Biochemist: What is the target, and where is the site?

Structural biologist: It is a DUF2288 domain-containing protein from Pseudomonadota. The site spans helices, strands and loops, mixing hydrophobic and charged side chains. All structures and binding effects here are computed, not measured, and may be mistaken.

Biochemist: The target sequence is: MTEPIELMRAKLNTETAKTDWAELRPFFAKGQLIKVDNRLDLVDVAAHIAADDTESVREWMMSGQLVKLDDKTALDWEERKPAIWTVVLAPWILVQERGH

The starting binder, a nanobody numbered sequentially along its chain, is: QVQLQESGGGLVQPGGSLRLSCAASGSTFRDSPMGWYRQAPGKQRELVAAILLEAFPSYADSVKGRFTISRDNAKNTVYLQMNSLKPEDTAVYYCTANSYRRGVQYWGQGTQVTVSS

Predicted structure:
């Protein structure tokens, strides 16, 4: 039985959390953090991955809007300690710095 | 009905290499994670490696730098290249696929890897 993408989006929205870098650091070491570009809606991206919408997800990957969190960004976040928003798609965590 | 079929296990000497394959049938999981767990006798299953899409691998600390996971969505297949094998890598290796939409994880029957002189 397949749930509609809108129901999946609603579930993931309730699971969005503001998280400090210190809590994310162990997952970075395991390669489990995926950075979502600020122009994208974090919950929407997570919902499309969870619903197996390959076309949209591939486009985001090819344009660099979904990338593995790199060392440069990790160092920047360690130093600046910005607000980081997360959605869990276990074992991965989608992360986004909200710059507005 | 999702079925996962592993292959490539066997007996190998320390320092050797093996390549495991796992083909999925009955459904495709192009955006969903696929991965490998292992279980040694008397131990709990542990996650060895997993990959999201074709682009986001993750590894257990004990295998980093020695194992490489990759995925070919056209063949609906995930691979685990295991290099520099050690006796502690001896285990049954299970292929897995996760469906976030269904909230379930599918498991293969496992393939034995034995690293021994």
């Amino acid at each position: 039985m397949t749930e509609p993408i809108e129901l999946m989006r609603a579930k993931l929205n309730t699971e969005t959390a503001k998280t400090d870098w210190a809590e994310l650091r162990p997952f970075f070491a395991k390669g489990q953090l995926i950075k979502v570009d600020n122009r994208l809606d974090l919950v929407d991206v997570a919902a499309h991955i969870a619903a197996d919408d390959t076309e949209s997800v591939r486009e985001w990957m090819m344009s660099g809007q979904l990338v593995k969190l790199d060392d440069k960004t990790a160092l920047d976040w360690e130093e600046r300690k910005p607000a980081i928003w997360t959605v869990v798609l276990a074992p991965w965590i989608l992360v986004q710095e909200r710059g507005h | 009905q999702v079925q996962l079929q592993e292959s490539g296990g066997g007996l190998v000497q320390p320092g050797g290499s093996l390549r495991l394959s796992c083909a999925a049938s009955g459904s495709t999981f192009r955006d969903s994670p696929m991965g490998w767990y292992r279980q040694a006798p008397g131990k709990q299953r542990e996650l060895v490696a997993a990959i999201l899409l074709e682009a986001f691998p993750s590894y257990a600390d004990s295998v980093k730098g020695r194992f490489t996971i990759s995925r070919d969505n056209a063949k609906n297949t995930v691979y685990l290249q295991m290099n520099s094998l050690k006796p502690e890598d001896t285990a049954v290796y299970y292929c897995t696929a996760n469906s976030y939409r269904r909230g379930v994880q599918y498991w293969g029957q496992g393939t034995q890897v034995t690293v021994s002189s």

What happens with the swaps D31G and Y100S?

Structural biologist: In the binder's CDR1, Asp31 hydrogen-bonds with target Asp52, Asp53 and Thr54. In CDR3, Tyr100 rests on target Ala50 and Leu89 and hydrogen-bonds to the backbone of Leu89 and Ala90. Computed binding goes down sharply, and no reliable complex emerges. Both replacements probably remove useful contact surface, though their effects cannot be separated.

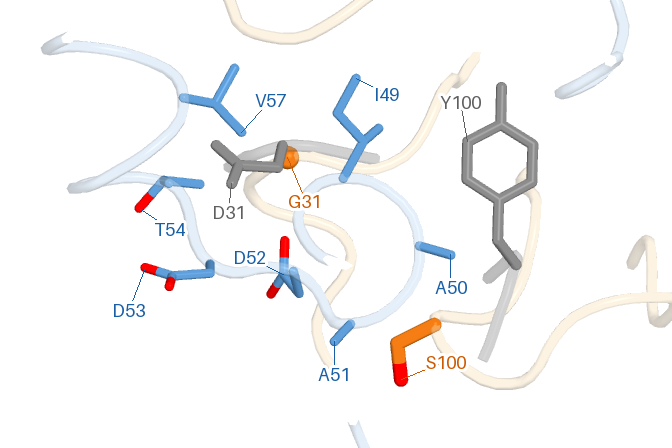
D31G and Y100S near target Ala50, Asp52 and Thr54, with old side chains gray, new ones orange and target residues blue. Only one of the repeated predictions is pictured each time, with dashes for its possible hydrogen bonds; some don't hold up in repeat predictions, and the text doesn't count them.

Biochemist: What about A50R with L52F?

Structural biologist: The binder's Ala50 and Leu52, in CDR2, both lie against target Trp92. The pair is expected to reduce affinity greatly. The mutant cannot be placed with confidence, perhaps because larger side chains crowd that tryptophan.

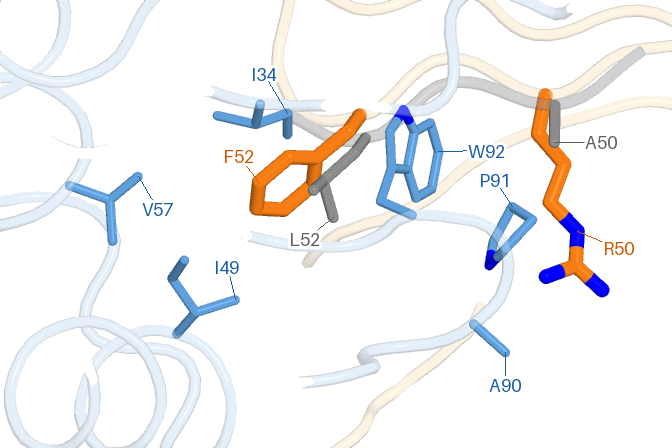
A50R and L52F beside target Ile49, Pro91 and Trp92.

Biochemist: And Y100R alone?

Structural biologist: That replaces the ring lying on target Ala50 and Leu89. Computed binding falls steeply, leaving no dependable binding mode. A flexible, charged chain seems a poor substitute on this largely nonpolar patch.

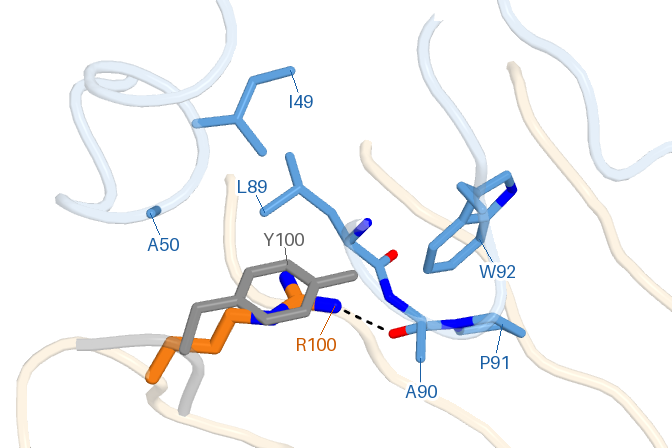
Y100R with target Ala50, Leu89 and Ala90.

Biochemist: How does S58D fare?

Structural biologist: Ser58 in CDR2 hydrogen-bonds to target Gln32 and the backbone of Lys30. Computed binding goes down. Aspartate keeps the Gln32 bond and touches target Trp92, but loses the Lys30 bond, plausibly because a carboxylate cannot donate a hydrogen as serine does.

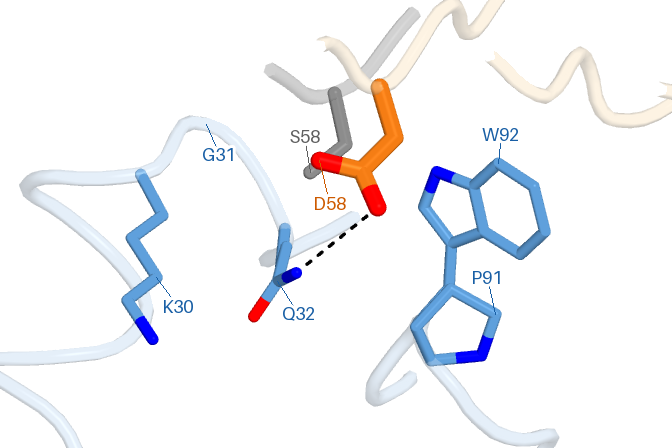
S58D among target Lys30, Gln32 and Trp92.

Biochemist: What do R30K and Y100F do together?

Structural biologist: Arg30 in CDR1 only grazes target Asp52 and Thr54, while Tyr100's hydroxyl bonds to the target backbone. These swaps are expected to reduce affinity. Lys30 of the binder finds no lasting partner, and Phe100 keeps the packing without the hydrogen bonds. The missing hydroxyl is a likely cause, although binder Asp31 also loses contacts and neither swap is isolated.

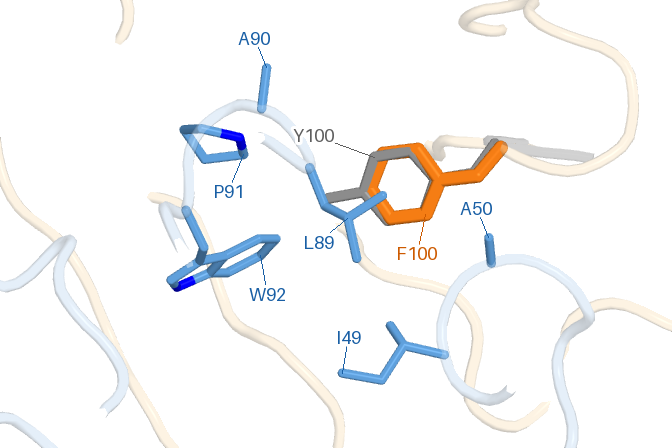
Y100F against target Ala50, Leu89 and Ala90.

Biochemist: And L53F with Y59R?

Structural biologist: Both are in CDR2, where Leu53 contacts target Val57 and Met61, and Tyr59 brushes target Lys30. Computed binding goes up, making this mutant the current lead. Phe53 additionally reaches target Ile49, and Arg59 forms a backbone-to-backbone hydrogen bond with Lys30. Framework Leu47 also meets target Pro91. The ring may fill the hydrophobic patch better, but either swap could be responsible.

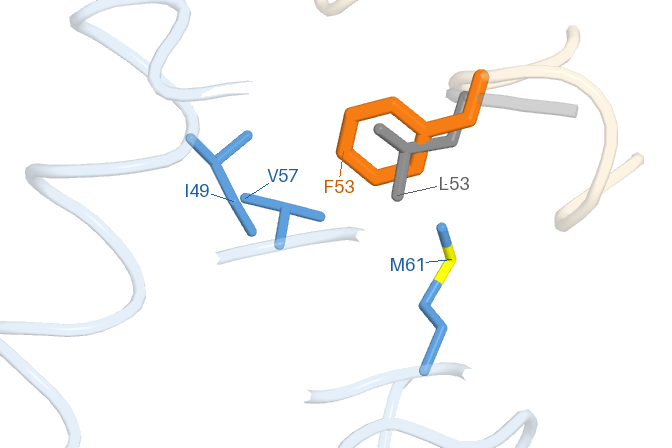
L53F beside target Ile49, Val57 and Met61.

Biochemist: From that lead, what does F53W do?

Structural biologist: Phe53 sits among target Ile49, Val57 and Met61. Tryptophan is expected to reduce affinity severely. No trustworthy arrangement appears, suggesting that the double ring is too bulky here.

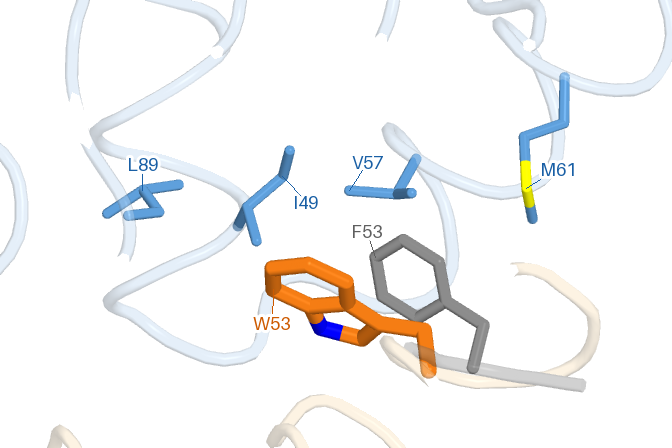
F53W overlaid on the earlier design's pose, near target Ile49, Val57 and Met61.

Biochemist: What about I51F plus Y100R?

Structural biologist: Ile51 in CDR2 has only glancing contact with target Trp92, and Tyr100 still engages target Ala50, Leu89 and Ala90. Computed binding drops a long way, with no convincing complex. Y100R was harmful alone and could explain this, so the effect of I51F remains unknown.

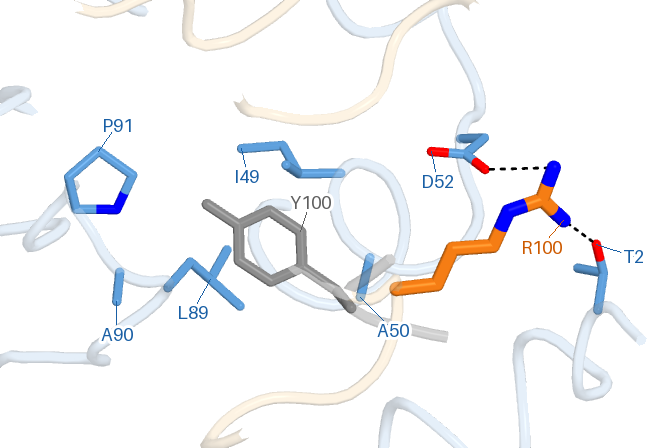
Y100R near target Ala50, Leu89 and Ala90.

Biochemist: How do D31L and P33A turn out?

Structural biologist: In CDR1, Asp31 bonds to target Thr54 but sits near the negative charge of target Asp52. Pro33 leans on target Trp92. The pair is expected to enhance affinity, and both swaps join the current lead. Leu31 hardly contacts Asp52, and Ala33 still meets Trp92. Between them, binder Ser32 gains hydrogen bonds with target Ile49 and Asp52. Relief of charge repulsion, a more adaptable loop, or both could account for the gain.

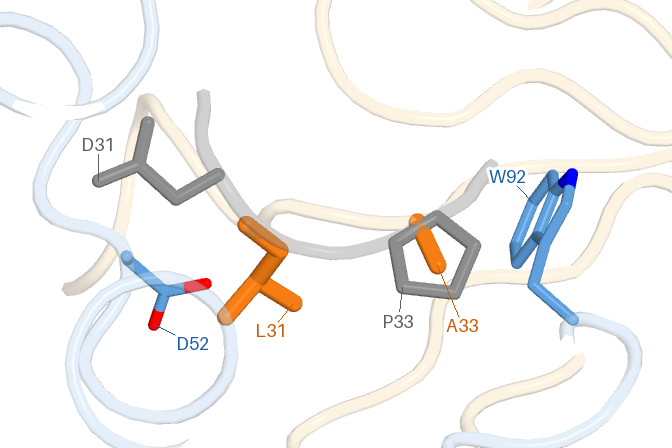
D31L and P33A by target Asp52 and Trp92, with the old binder superimposed on the new pose.

Biochemist: And F56Y?

Structural biologist: Phe56 in CDR2 nestles among target Ile34, Met61, Leu66, Val67 and Lys68. Computed binding goes down heavily. Tyrosine adds a hydrogen bond to the Leu66 backbone but loses packing against Leu66 and Lys68. Accommodating the hydroxyl probably disturbs a close hydrophobic fit, costing more than the bond returns.

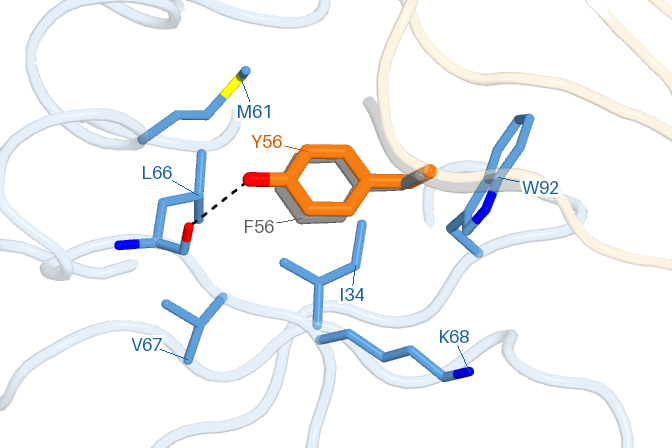
F56Y among target Ile34, Met61, Leu66, Val67 and Lys68.

Biochemist: What does R30Y change?

Structural biologist: Binder Arg30 skims target Asp52 and Thr54. Computed binding is essentially unchanged, so the lead keeps arginine. Tyr30 does settle against Thr54, but this peripheral contact apparently adds little.

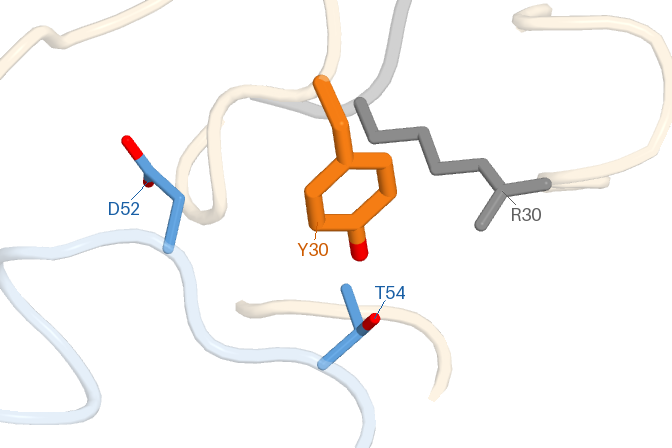
R30Y next to target Asp52 and Thr54.

Biochemist: What about L31N with F56V?

Structural biologist: Binder Leu31 lightly touches target Asp52, while Phe56 fills the pocket around target Ile34 and Met61. This mutant is expected to reduce affinity substantially. Asn31 bonds to target Thr54, but binder Ser32 loses its hydrogen bonds, and Val56 reaches only Met61. An underfilled pocket is a plausible cause, with the CDR1 changes possibly contributing.

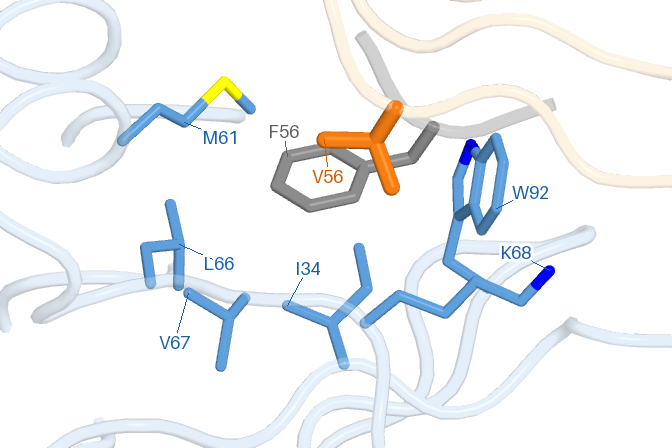
F56V with target Ile34, Met61, Val67 and Trp92.

Biochemist: And P57T?

Structural biologist: Pro57 in CDR2 just brushes target Gly31. Computed binding goes up, and this becomes the current lead. Thr57 itself makes little contact, but its neighbours Phe56 and Ser58 now press against target Trp92. Some contacts disappear, including Phe56's backbone bond to Trp92. Removing proline's constraint may let the segment settle differently around the tryptophan.

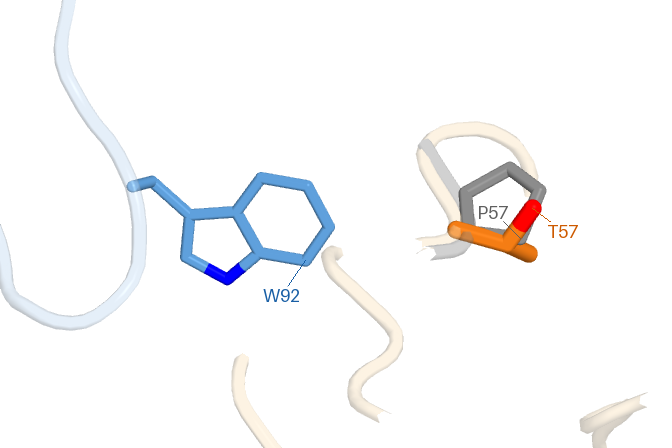
P57T beside target Trp92.

Biochemist: What does T57R do at the same position?

Structural biologist: Thr57 only grazes target Gly31 and Trp92. The swap is expected to reduce affinity, so threonine stays. Arginine makes the same faint contacts, which leave the decline unexplained.

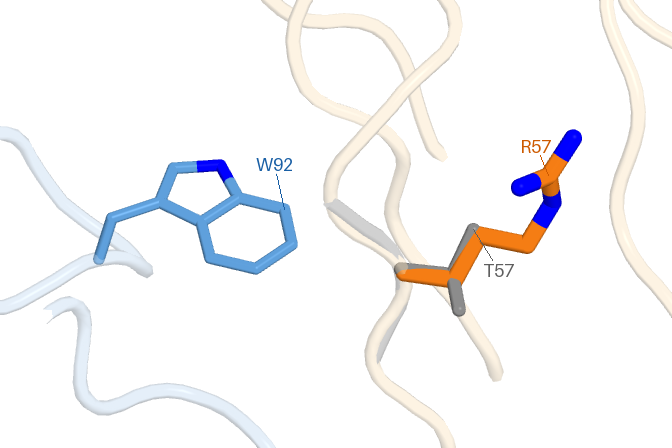
T57R beside target Trp92.

Biochemist: How does Y100R behave in this lead?

Structural biologist: Tyr100 still lies on target Ala50 and Leu89 and bonds to the nearby backbone. Computed binding goes down. This time Arg100 keeps the packing and forms a salt bridge with target Glu15, but the tyrosine's hydrogen bonds vanish, as do those from binder Asn98 and Arg101 to the target backbone. The charge pair apparently cannot replace that network.

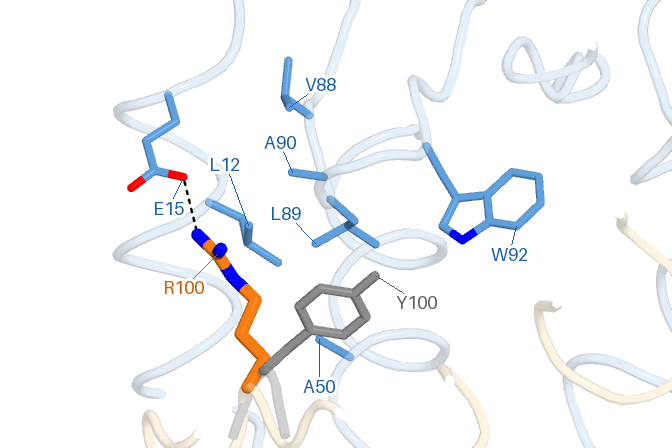
Y100R with target Glu15, Ala50, Leu89 and Ala90.

Biochemist: What about F53D with T57P?

Structural biologist: Binder Phe53 now contacts target Ile49, Asp52, Thr54 and Val57, while Thr57 scarcely touches the target. Computed binding plunges. The nanobody sits differently, with its Asp53 forming a salt bridge to target Lys68 and its Pro57 grazing target Met61. Aspartate probably suits neither the hydrophobic patch nor its acidic rim, and restoring proline undoes an earlier gain.

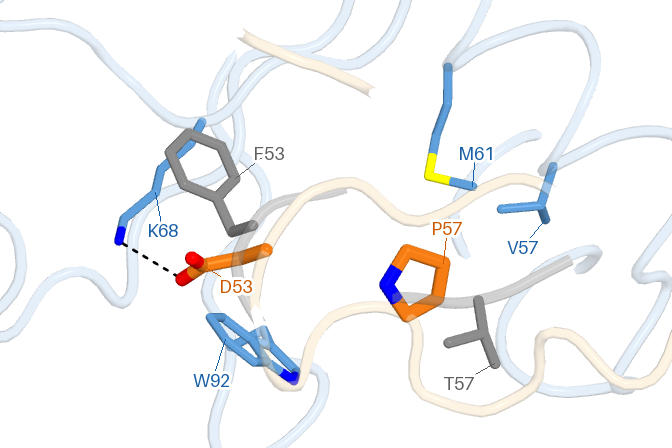
F53D and T57P near target Val57, Met61 and Lys68, with the old binder superimposed on the new pose.

Biochemist: And F56I with Y100S?

Structural biologist: Binder Phe56 occupies the pocket by target Ile34 and Trp92, and Tyr100 covers target Ala50 and Leu89. These swaps are expected to reduce affinity drastically. No credible binding mode remains, presumably because two aromatic anchors go at once.

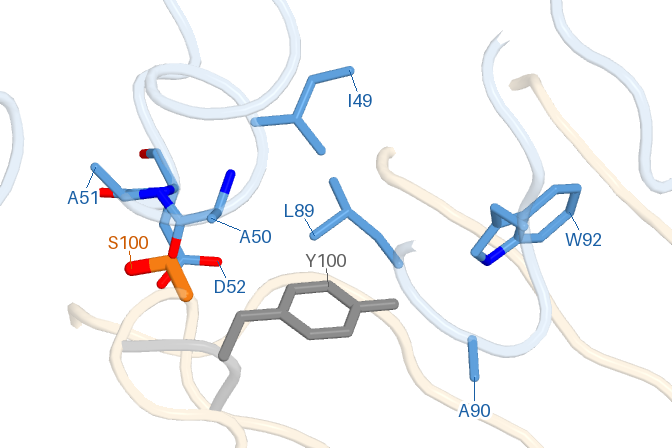
Y100S overlaid on the earlier design's pose, near target Ala50, Leu89 and Ala90.

Biochemist: What happens with Y100L?

Structural biologist: Tyr100 combines packing with hydrogen bonds to target Leu89 and Ala90. Computed binding goes down markedly. Leucine touches target Ile49 and Leu89 but makes neither bond, and some CDR2 packing is lost too. Hydrophobicity alone seems insufficient here.

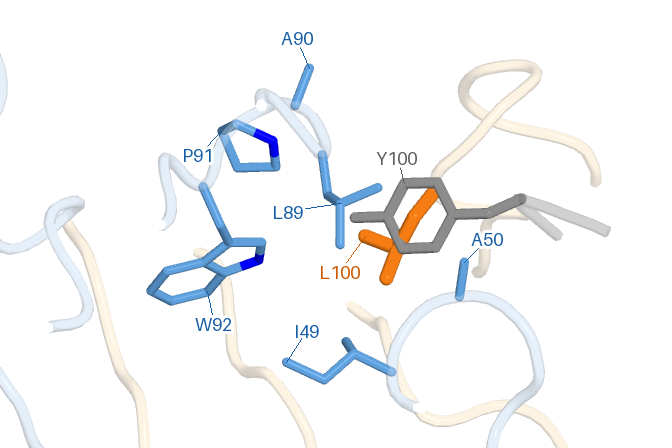
Y100L against target Ile49, Ala50 and Leu89.

Biochemist: And Y100E with R101L?

Structural biologist: Beside Tyr100 and its patch at target Leu89, binder Arg101 touches target Ala51 and bonds to its backbone. The pair is expected to reduce affinity greatly. Glu100 leaves the patch and lies near target Glu3, while Leu101 takes over the contact with target Ala50 and Leu89. Charge repulsion and lost hydrogen bonds probably both contribute.

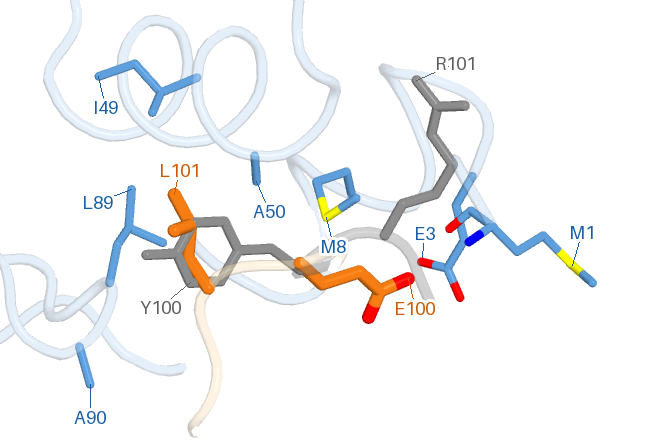
Y100E and R101L near target Glu3, Ala50 and Leu89.

Biochemist: Which design comes out best overall?

Structural biologist: The one carrying D31L, P33A, L53F, P57T and Y59R. Its computed binding is far above that of the starting nanobody, and its interface is predicted with confidence.

Its sequence is: QVQLQESGGGLVQPGGSLRLSCAASGSTFRLSAMGWYRQAPGKQRELVAAILFEAFTSRADSVKGRFTISRDNAKNTVYLQMNSLKPEDTAVYYCTANSYRRGVQYWGQGTQVTVSS

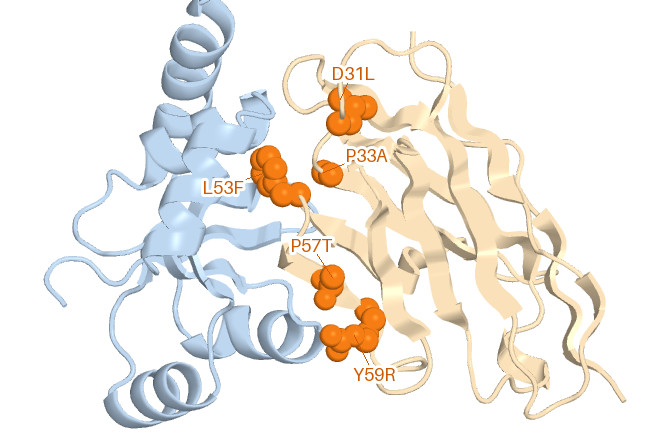
The whole final complex, with the target pale blue, the binder pale orange and side chains that differ from the start as orange spheres.

Biochemist: So what does this target want from a binder?

Structural biologist: The predictions favor three aromatic anchors, each with its own requirements. Position 53 prefers phenylalanine against target Ile49 and Val57. Position 56 prefers phenylalanine in the pocket lined by target Ile34, Met61, Leu66 and Val67. Position 100 prefers tyrosine, whose ring covers target Ala50 and Leu89 while its hydroxyl bonds to the backbone.

Around these, the binder's Ala50 and Leu52 rest on target Trp92, and its Ser32, Ser58, Arg59, Asn98 and Arg101 supply hydrogen bonds, many to the target backbone. Framework Asp61 pairs with target Lys30. The predictions also favor threonine over proline or arginine at 57, and Leu31 with Ala33 as a pair.

They disfavor tryptophan at 53, tyrosine at 56 and every replacement tried at 100. Mutants that shrink 56, enlarge 50 and 52 together, or put an acid at 53 or 58 also lose computed binding. A new salt bridge or hydrogen bond is not expected to pay for a disturbed anchor.